Reshaping a minibinder against PagP

The binder covers a largely hydrophobic surface of PagP, an outer-membrane lipid A acyltransferase from Enterobacterales. This surface spans helices near the target's N-terminus and a set of strands with their neighbouring loops. The binder is a 64-residue miniprotein whose first helix lies against the helical region, while its second also reaches the strands. All structures and binding outcomes here are computed rather than measured.

Target sequence: MLRRFSLFSLGFLGWLLVSGNASASFSSTLSEGYHTLSNNVAQTWNEPEHYDLYVPAITWHARFAYDKEKTDKYNERPWGAGFGVSRWDEKGNWHGLYLMAFKDSFNKWEPIGGYGWEKTWRPLTDQNFHLGLGYTLGVTARDNWNYIPIPVILPLASIGYGPATFQMTYIPGTYNNGNVYFAWARFQF

Starting binder sequence: LSQKARDFVSDGNSLISILDEMEAEVEAADLGEEGEEILDTIHFHMWVLEMLKFIVVLPDIDNQ

Each trial makes one or more substitutions in the working design, meaning the best binder so far, and is judged against it.

Trial 1. If you make Thr41→Pro/Phe44→Tyr in the starting binder, predicted binding stays about the same. Both sites lie in the second helix. Thr41 rests against target Phe8, Ser9 and Phe12, of which proline keeps only Ser9. Phe44 has no steady partner, whereas tyrosine meets target Leu2 and Phe5 and hydrogen-bonds to the backbone of Pro151. Gains and losses may cancel, and neither substitution is kept.

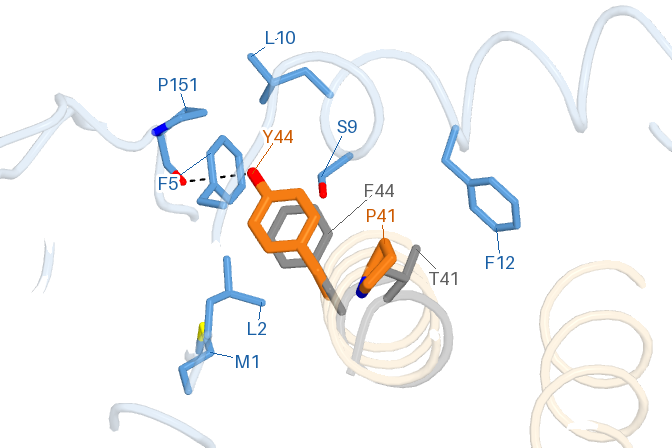
Thr41→Pro/Phe44→Tyr near target Leu2, Phe5, Ser9, Phe12 and Pro151, with old side chains gray, new ones orange and target residues blue. Throughout, dashed lines are the polar contacts of just the one model drawn; the text goes by what most predictions agree on, which may be fewer bonds.

Trial 2. With Phe8→Leu/Val48→Phe in place, predicted binding falls sharply, and the binder can no longer be placed reliably. Binder Phe8, in the first helix, normally nestles against target Phe26, Thr29 and Leu30, while Val48, in the second, grazes target Ile153. Lost aromatic packing, added bulk or both could be responsible.

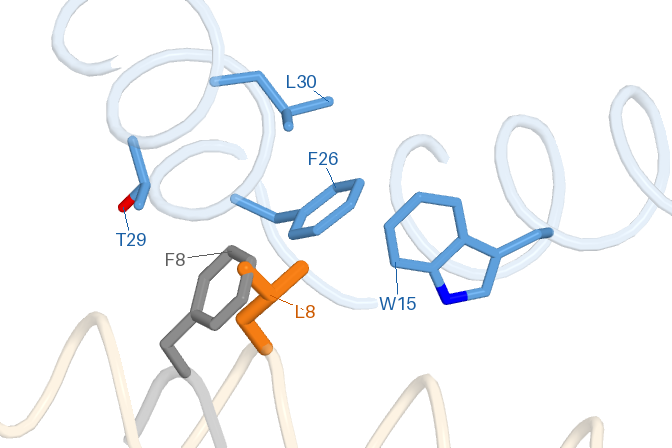
Phe8→Leu beside target Phe26, Thr29 and Leu30.

Trial 3. Benchmarked against the working design, the Gly12→Val variant ranks lower for predicted binding. Valine presses against target Phe26, which glycine only brushes, but the binder shifts. Its Leu19 and Met22 lose target Phe12, and its Thr41 loses target Phe8. A branched side chain seems too bulky here, gaining a local contact at the expense of others.

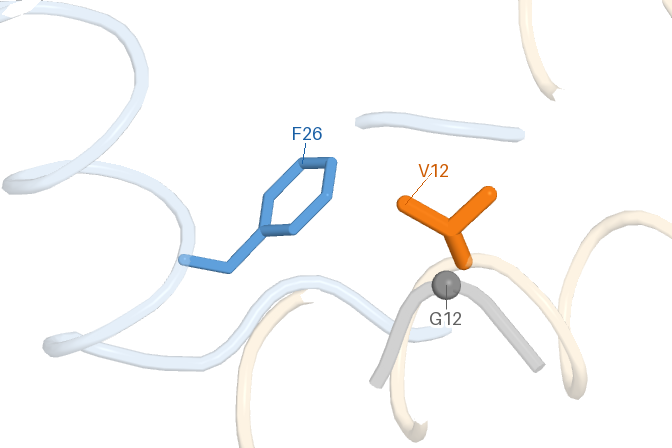
Gly12→Val beside target Phe26.

Trial 4. Predicted binding, given Leu19→Asp, drops steeply, with no dependable model of the complex. Leu19, in the first helix, lies against target Phe12 and Leu16. Aspartate is charged and costly to strip of water, so it probably suits this oily patch poorly.

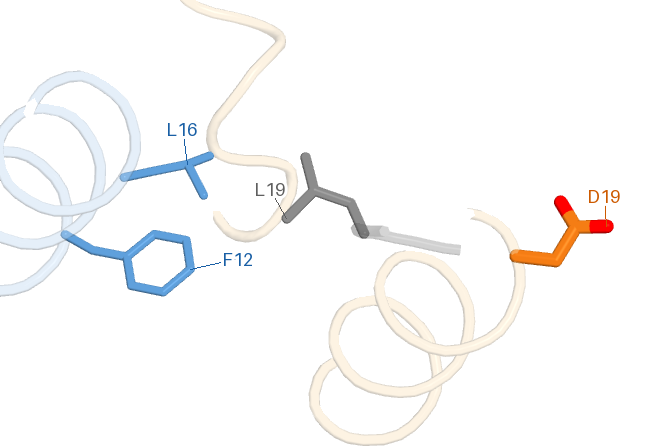
Leu19→Asp, overlaid on the working design's pose, near target Phe12 and Leu16.

Trial 5. Upon Phe8→Met/Glu36→Lys, the complex is predicted to form far less readily, and its arrangement becomes uncertain. Binder Glu36 has no steady target contact, so suspicion falls again on losing the ring beside target Phe26, although the charge reversal could also matter.

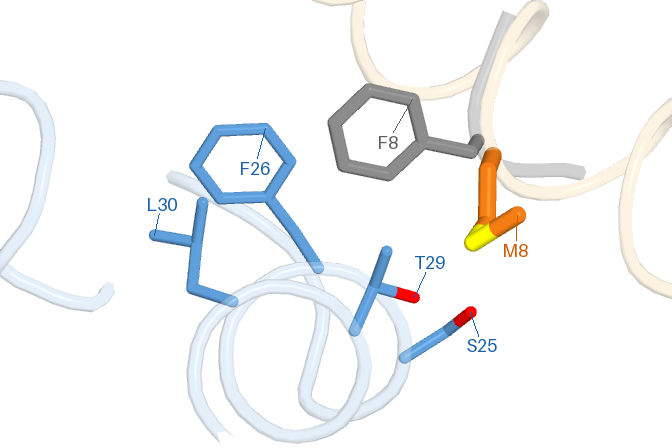
Phe8→Met near target Ser25, Phe26, Thr29 and Leu30.

Trial 6. Introduced into the first helix, Ser14→Asn is a roughly neutral change for predicted binding. Neither polar side chain engages the target consistently, which fits the result. The starting binder remains the working design.

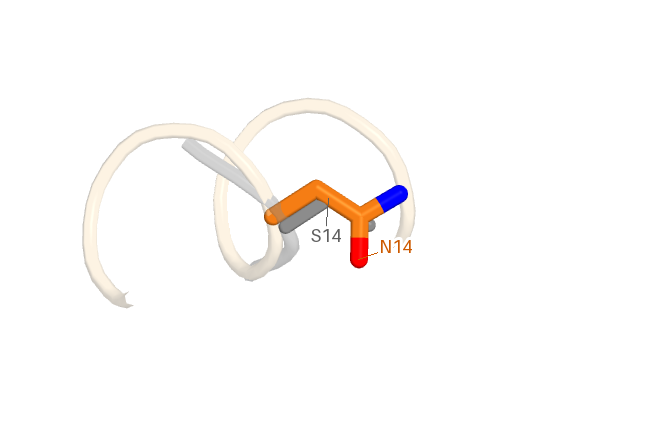
Ser14→Asn, with no target residue close enough to be drawn.

Trial 7. If you make Lys4→His/Leu19→Val/His45→Ser/Trp47→Met, predicted binding goes down sharply, and no reliable placement emerges. All four original residues touch the target. Lys4 forms a salt bridge with target Glu32, and Leu19 covers the oily patch. His45 hydrogen-bonds to the target backbone at Ser9 and Leu13, as Trp47 does at Ile153. With so much altered, no single substitution can be blamed.

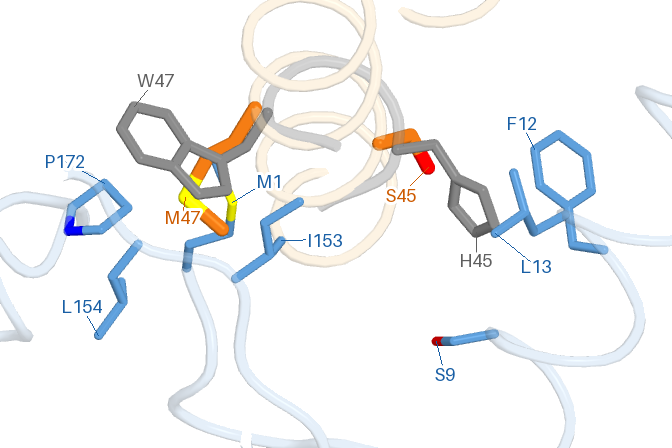
His45→Ser/Trp47→Met, overlaid on the working design's pose, near target Ser9, Phe12, Leu13, Ile153 and Pro172.

Trial 8. With Lys4→Glu/Asp11→Pro in place, predicted binding falls steeply, leaving the binder's position unresolved. Glutamate would put a like charge opposite target Glu32. Asp11 hydrogen-bonds to target Ser23 and leans on Phe26, while proline lacks that polar group and can distort the first helix. Either substitution could do the damage.

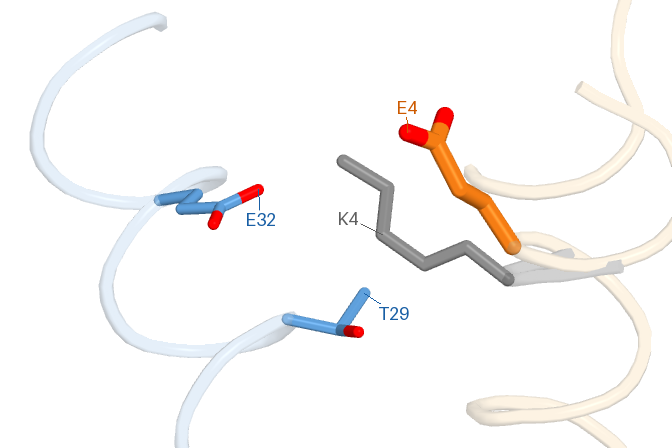
Lys4→Glu, overlaid on the working design's pose, near target Thr29 and Glu32.

Trial 9. Compared with the working design, the His43→Ile/Phe54→Leu variant ranks about equally for predicted binding. Both residues at binder position 43 merely skim target Thr174. Phe54 sits on target Leu133 and Gly134, whereas leucine only grazes Gly134 and Pro155. Binder Leu58 trades target Lys119 for Gly134, perhaps compensating. The pair is not kept.

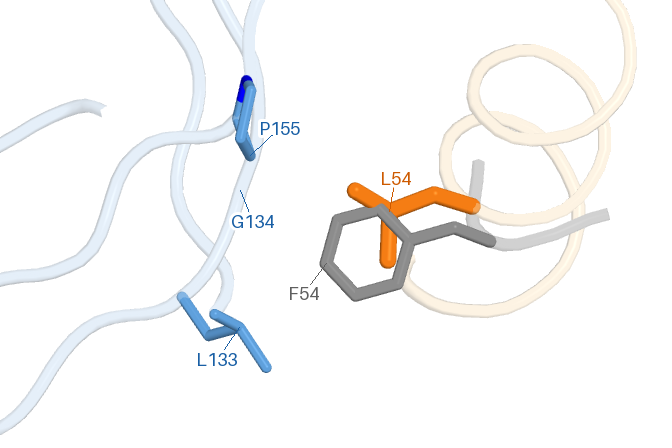
Phe54→Leu near target Leu133, Gly134 and Pro155.

Trial 10. Predicted binding, given Trp47→Met alone, drops sharply, and the binder has no convincing position. Tryptophan lays its broad ring against target Pro155 and Pro172 while donating a hydrogen bond to the backbone of Ile153. Methionine offers neither ring nor donor, so hydrophobicity alone appears insufficient. This substitution could by itself account for the loss in trial 7.

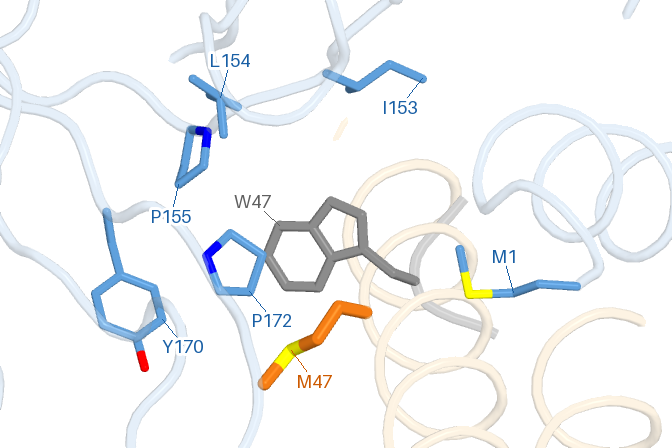
Trp47→Met near target Ile153, Pro155, Tyr170 and Pro172.

Trial 11. Upon Gly12→Ala/Ile18→Arg, the complex is predicted to form more readily. Alanine, smaller than the valine tried earlier, touches target Phe26 only lightly, as glycine does. Ile18 has no steady partner, but the long arginine reaches target Ser19 with a hydrogen bond. Binder Met22 gains target Trp15, while binder Asp62 loses its hydrogen bond to target Asn93. The arginine's bond and alanine's preference for helices may both help. This variant becomes the working design.

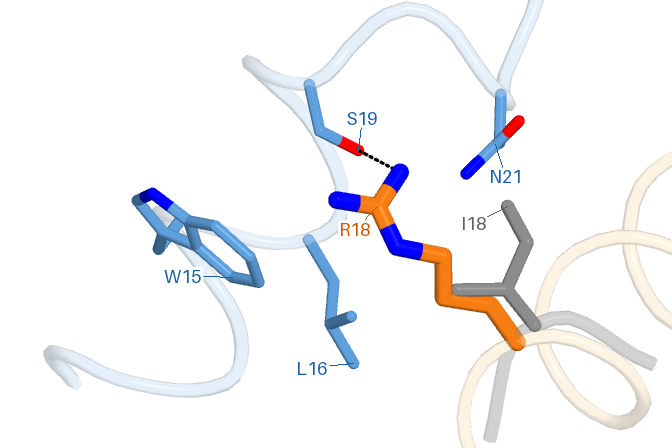
Ile18→Arg near target Trp15, Leu16, Ser19 and Asn21.

Trial 12. Introduced into this new working design, Phe8→His/Met51→Trp/Phe54→Tyr/Ile61→Leu is a major setback for predicted binding, and no trustworthy complex results. Histidine makes binder position 8 more polar, and tryptophan may crowd the spot where Met51 fits against target Ile153, Leu154 and Pro155. The packing of Phe54 and the backbone hydrogen bond from Ile61 to target Lys119 could also suffer. These effects cannot be separated.

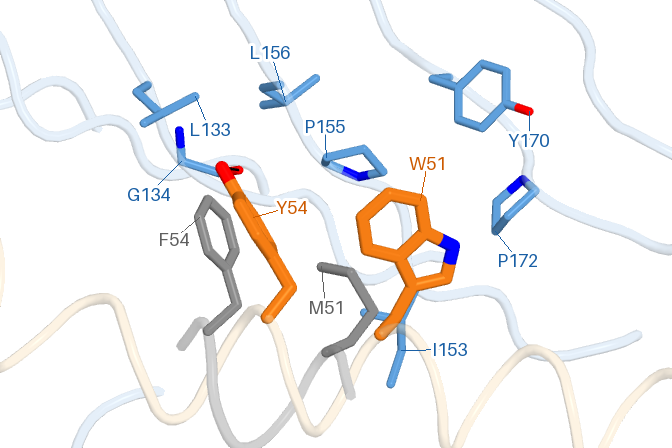
Met51→Trp/Phe54→Tyr near target Leu133, Gly134, Ile153 and Pro155.

Trial 13. If you make Glu25→Ala/Phe44→Tyr, predicted binding stays about level. Binder position 25 has no steady contact either way. Phe44 now touches target Phe5, and tyrosine again adds Leu2 and the hydrogen bond to the Pro151 backbone. The contacts do not explain why this brings no benefit. The working design is unchanged.

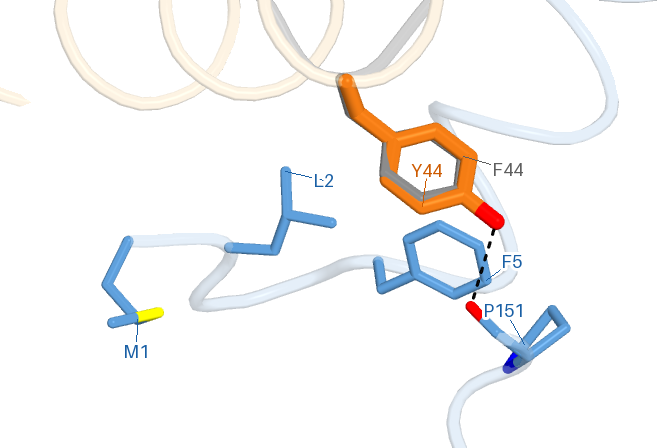
Phe44→Tyr near target Met1, Leu2, Phe5 and Pro151.

Trial 14. With Asp7→Glu/Met22→Leu/Asp40→Met/Val48→Phe in place, predicted binding falls sharply. Binder Glu7 and Asp62 gain hydrogen bonds to target Ser25 and Asn93, respectively. However, Leu22 loses target Trp15, and Met40 exchanges a salt bridge with target Arg3 for contact with Phe5. Despite its size, Phe48 only brushes target Leu13 and Ile153. The lost salt bridge or a poorly fitting ring may outweigh the gains.

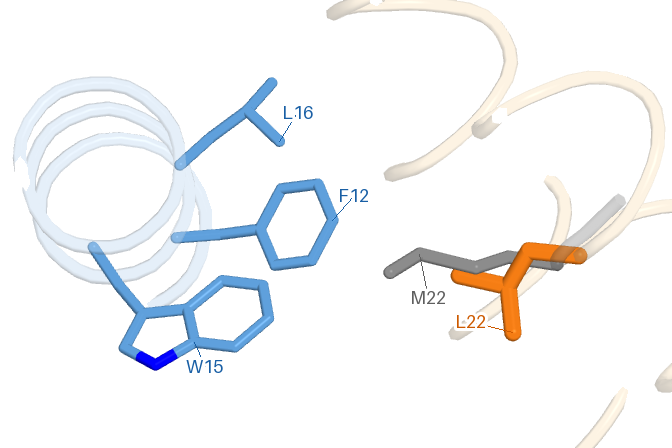
Met22→Leu near target Phe12, Trp15 and Leu16.

Trial 15. Benchmarked against the working design, the Ser10→Arg/Glu25→Ala/Phe44→Tyr/His45→Ser variant ranks higher for predicted binding. Binder positions 10 and 25 make no steady contact before or after. Ser45 keeps target Phe12 but gives up histidine's contacts with Ser9 and Leu13. Binder Tyr44 makes its familiar contacts and, along with Val48, now packs against target Leu13. Binder Thr41 gains a hydrogen bond to target Ser9, and Glu36 a salt bridge with target Arg3, although Met22 loses target Trp15 and Ile55 loses target Ile153.

Since Glu25→Ala/Phe44→Tyr alone is neutral, the gain seems to need Ser10→Arg, His45→Ser or both. One plausible reading is that the small serine lets its neighbours settle closer. All four substitutions are carried forward.

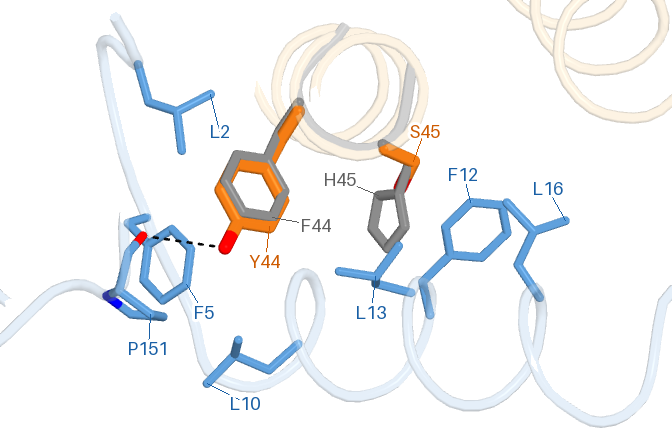
Phe44→Tyr/His45→Ser near target Leu2, Phe5, Phe12, Leu13 and Pro151.

Trial 16. Predicted binding, given Pro59→Glu, rises. Both residues rest on target Trp117, so the differences lie elsewhere. Binder Ile55 regains target Ile153, and Asp62 adds a salt bridge and a backbone hydrogen bond with target Lys91, while Lys4 loses its contact with target Thr29. Removing the rigid proline may let the end of the second helix fit better. The substitution is kept.

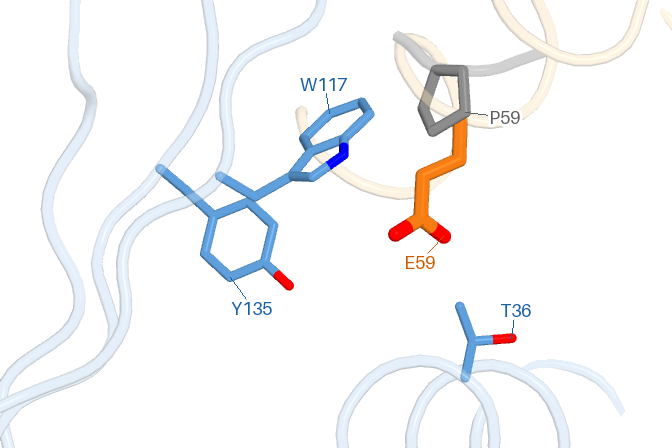
Pro59→Glu near target Thr36, Trp117 and Tyr135.

The best design overall carries Ser10→Arg/Gly12→Ala/Ile18→Arg/Glu25→Ala/Phe44→Tyr/His45→Ser/Pro59→Glu. Its predicted binding is far better than that of the starting binder, and its interface is modelled with confidence.

Final binder sequence: LSQKARDFVRDANSLISRLDEMEAAVEAADLGEEGEEILDTIHYSMWVLEMLKFIVVLEDIDNQ

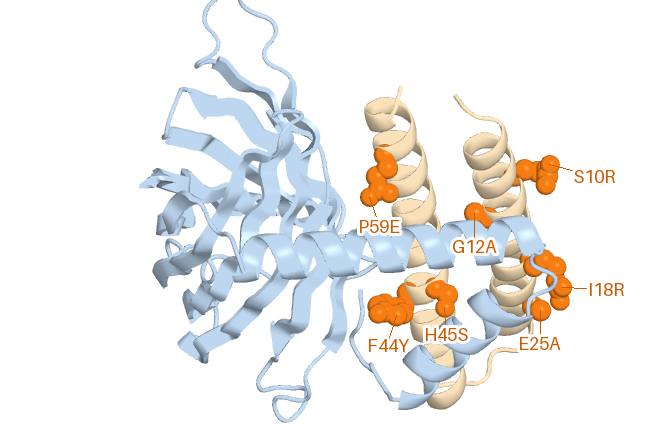
The whole final complex, with the target pale blue, the binder pale orange and side chains that differ from the start as orange spheres.

The predictions favor a binder with a broad hydrophobic face. The clearest requirements are tryptophan at position 47, which combines packing with a hydrogen bond to the target backbone, and a nonpolar residue such as Leu19 against target Phe12 and Leu16. Binder Phe8 also appears important, though it is never changed alone. Binder Met51, Phe54, Ile55 and Leu58 cover the target's strands. Polar pairs border this face, joining binder Lys4 to target Glu32, binder Asp11 to target Ser23, and binder Asp62 to target Lys91 and Lys119.

Around that core, the predictions favor glutamate over proline at binder position 59. They also favor small residues at 12 and 45, arginine at 10 and 18, and tyrosine at 44, though only as parts of combinations. They argue against valine at 12, aspartate at 19 and methionine at 47. With less certainty, they also disfavor replacing binder Phe8, placing larger rings at 48 or 51, reversing the charge at 4 and putting proline at 11.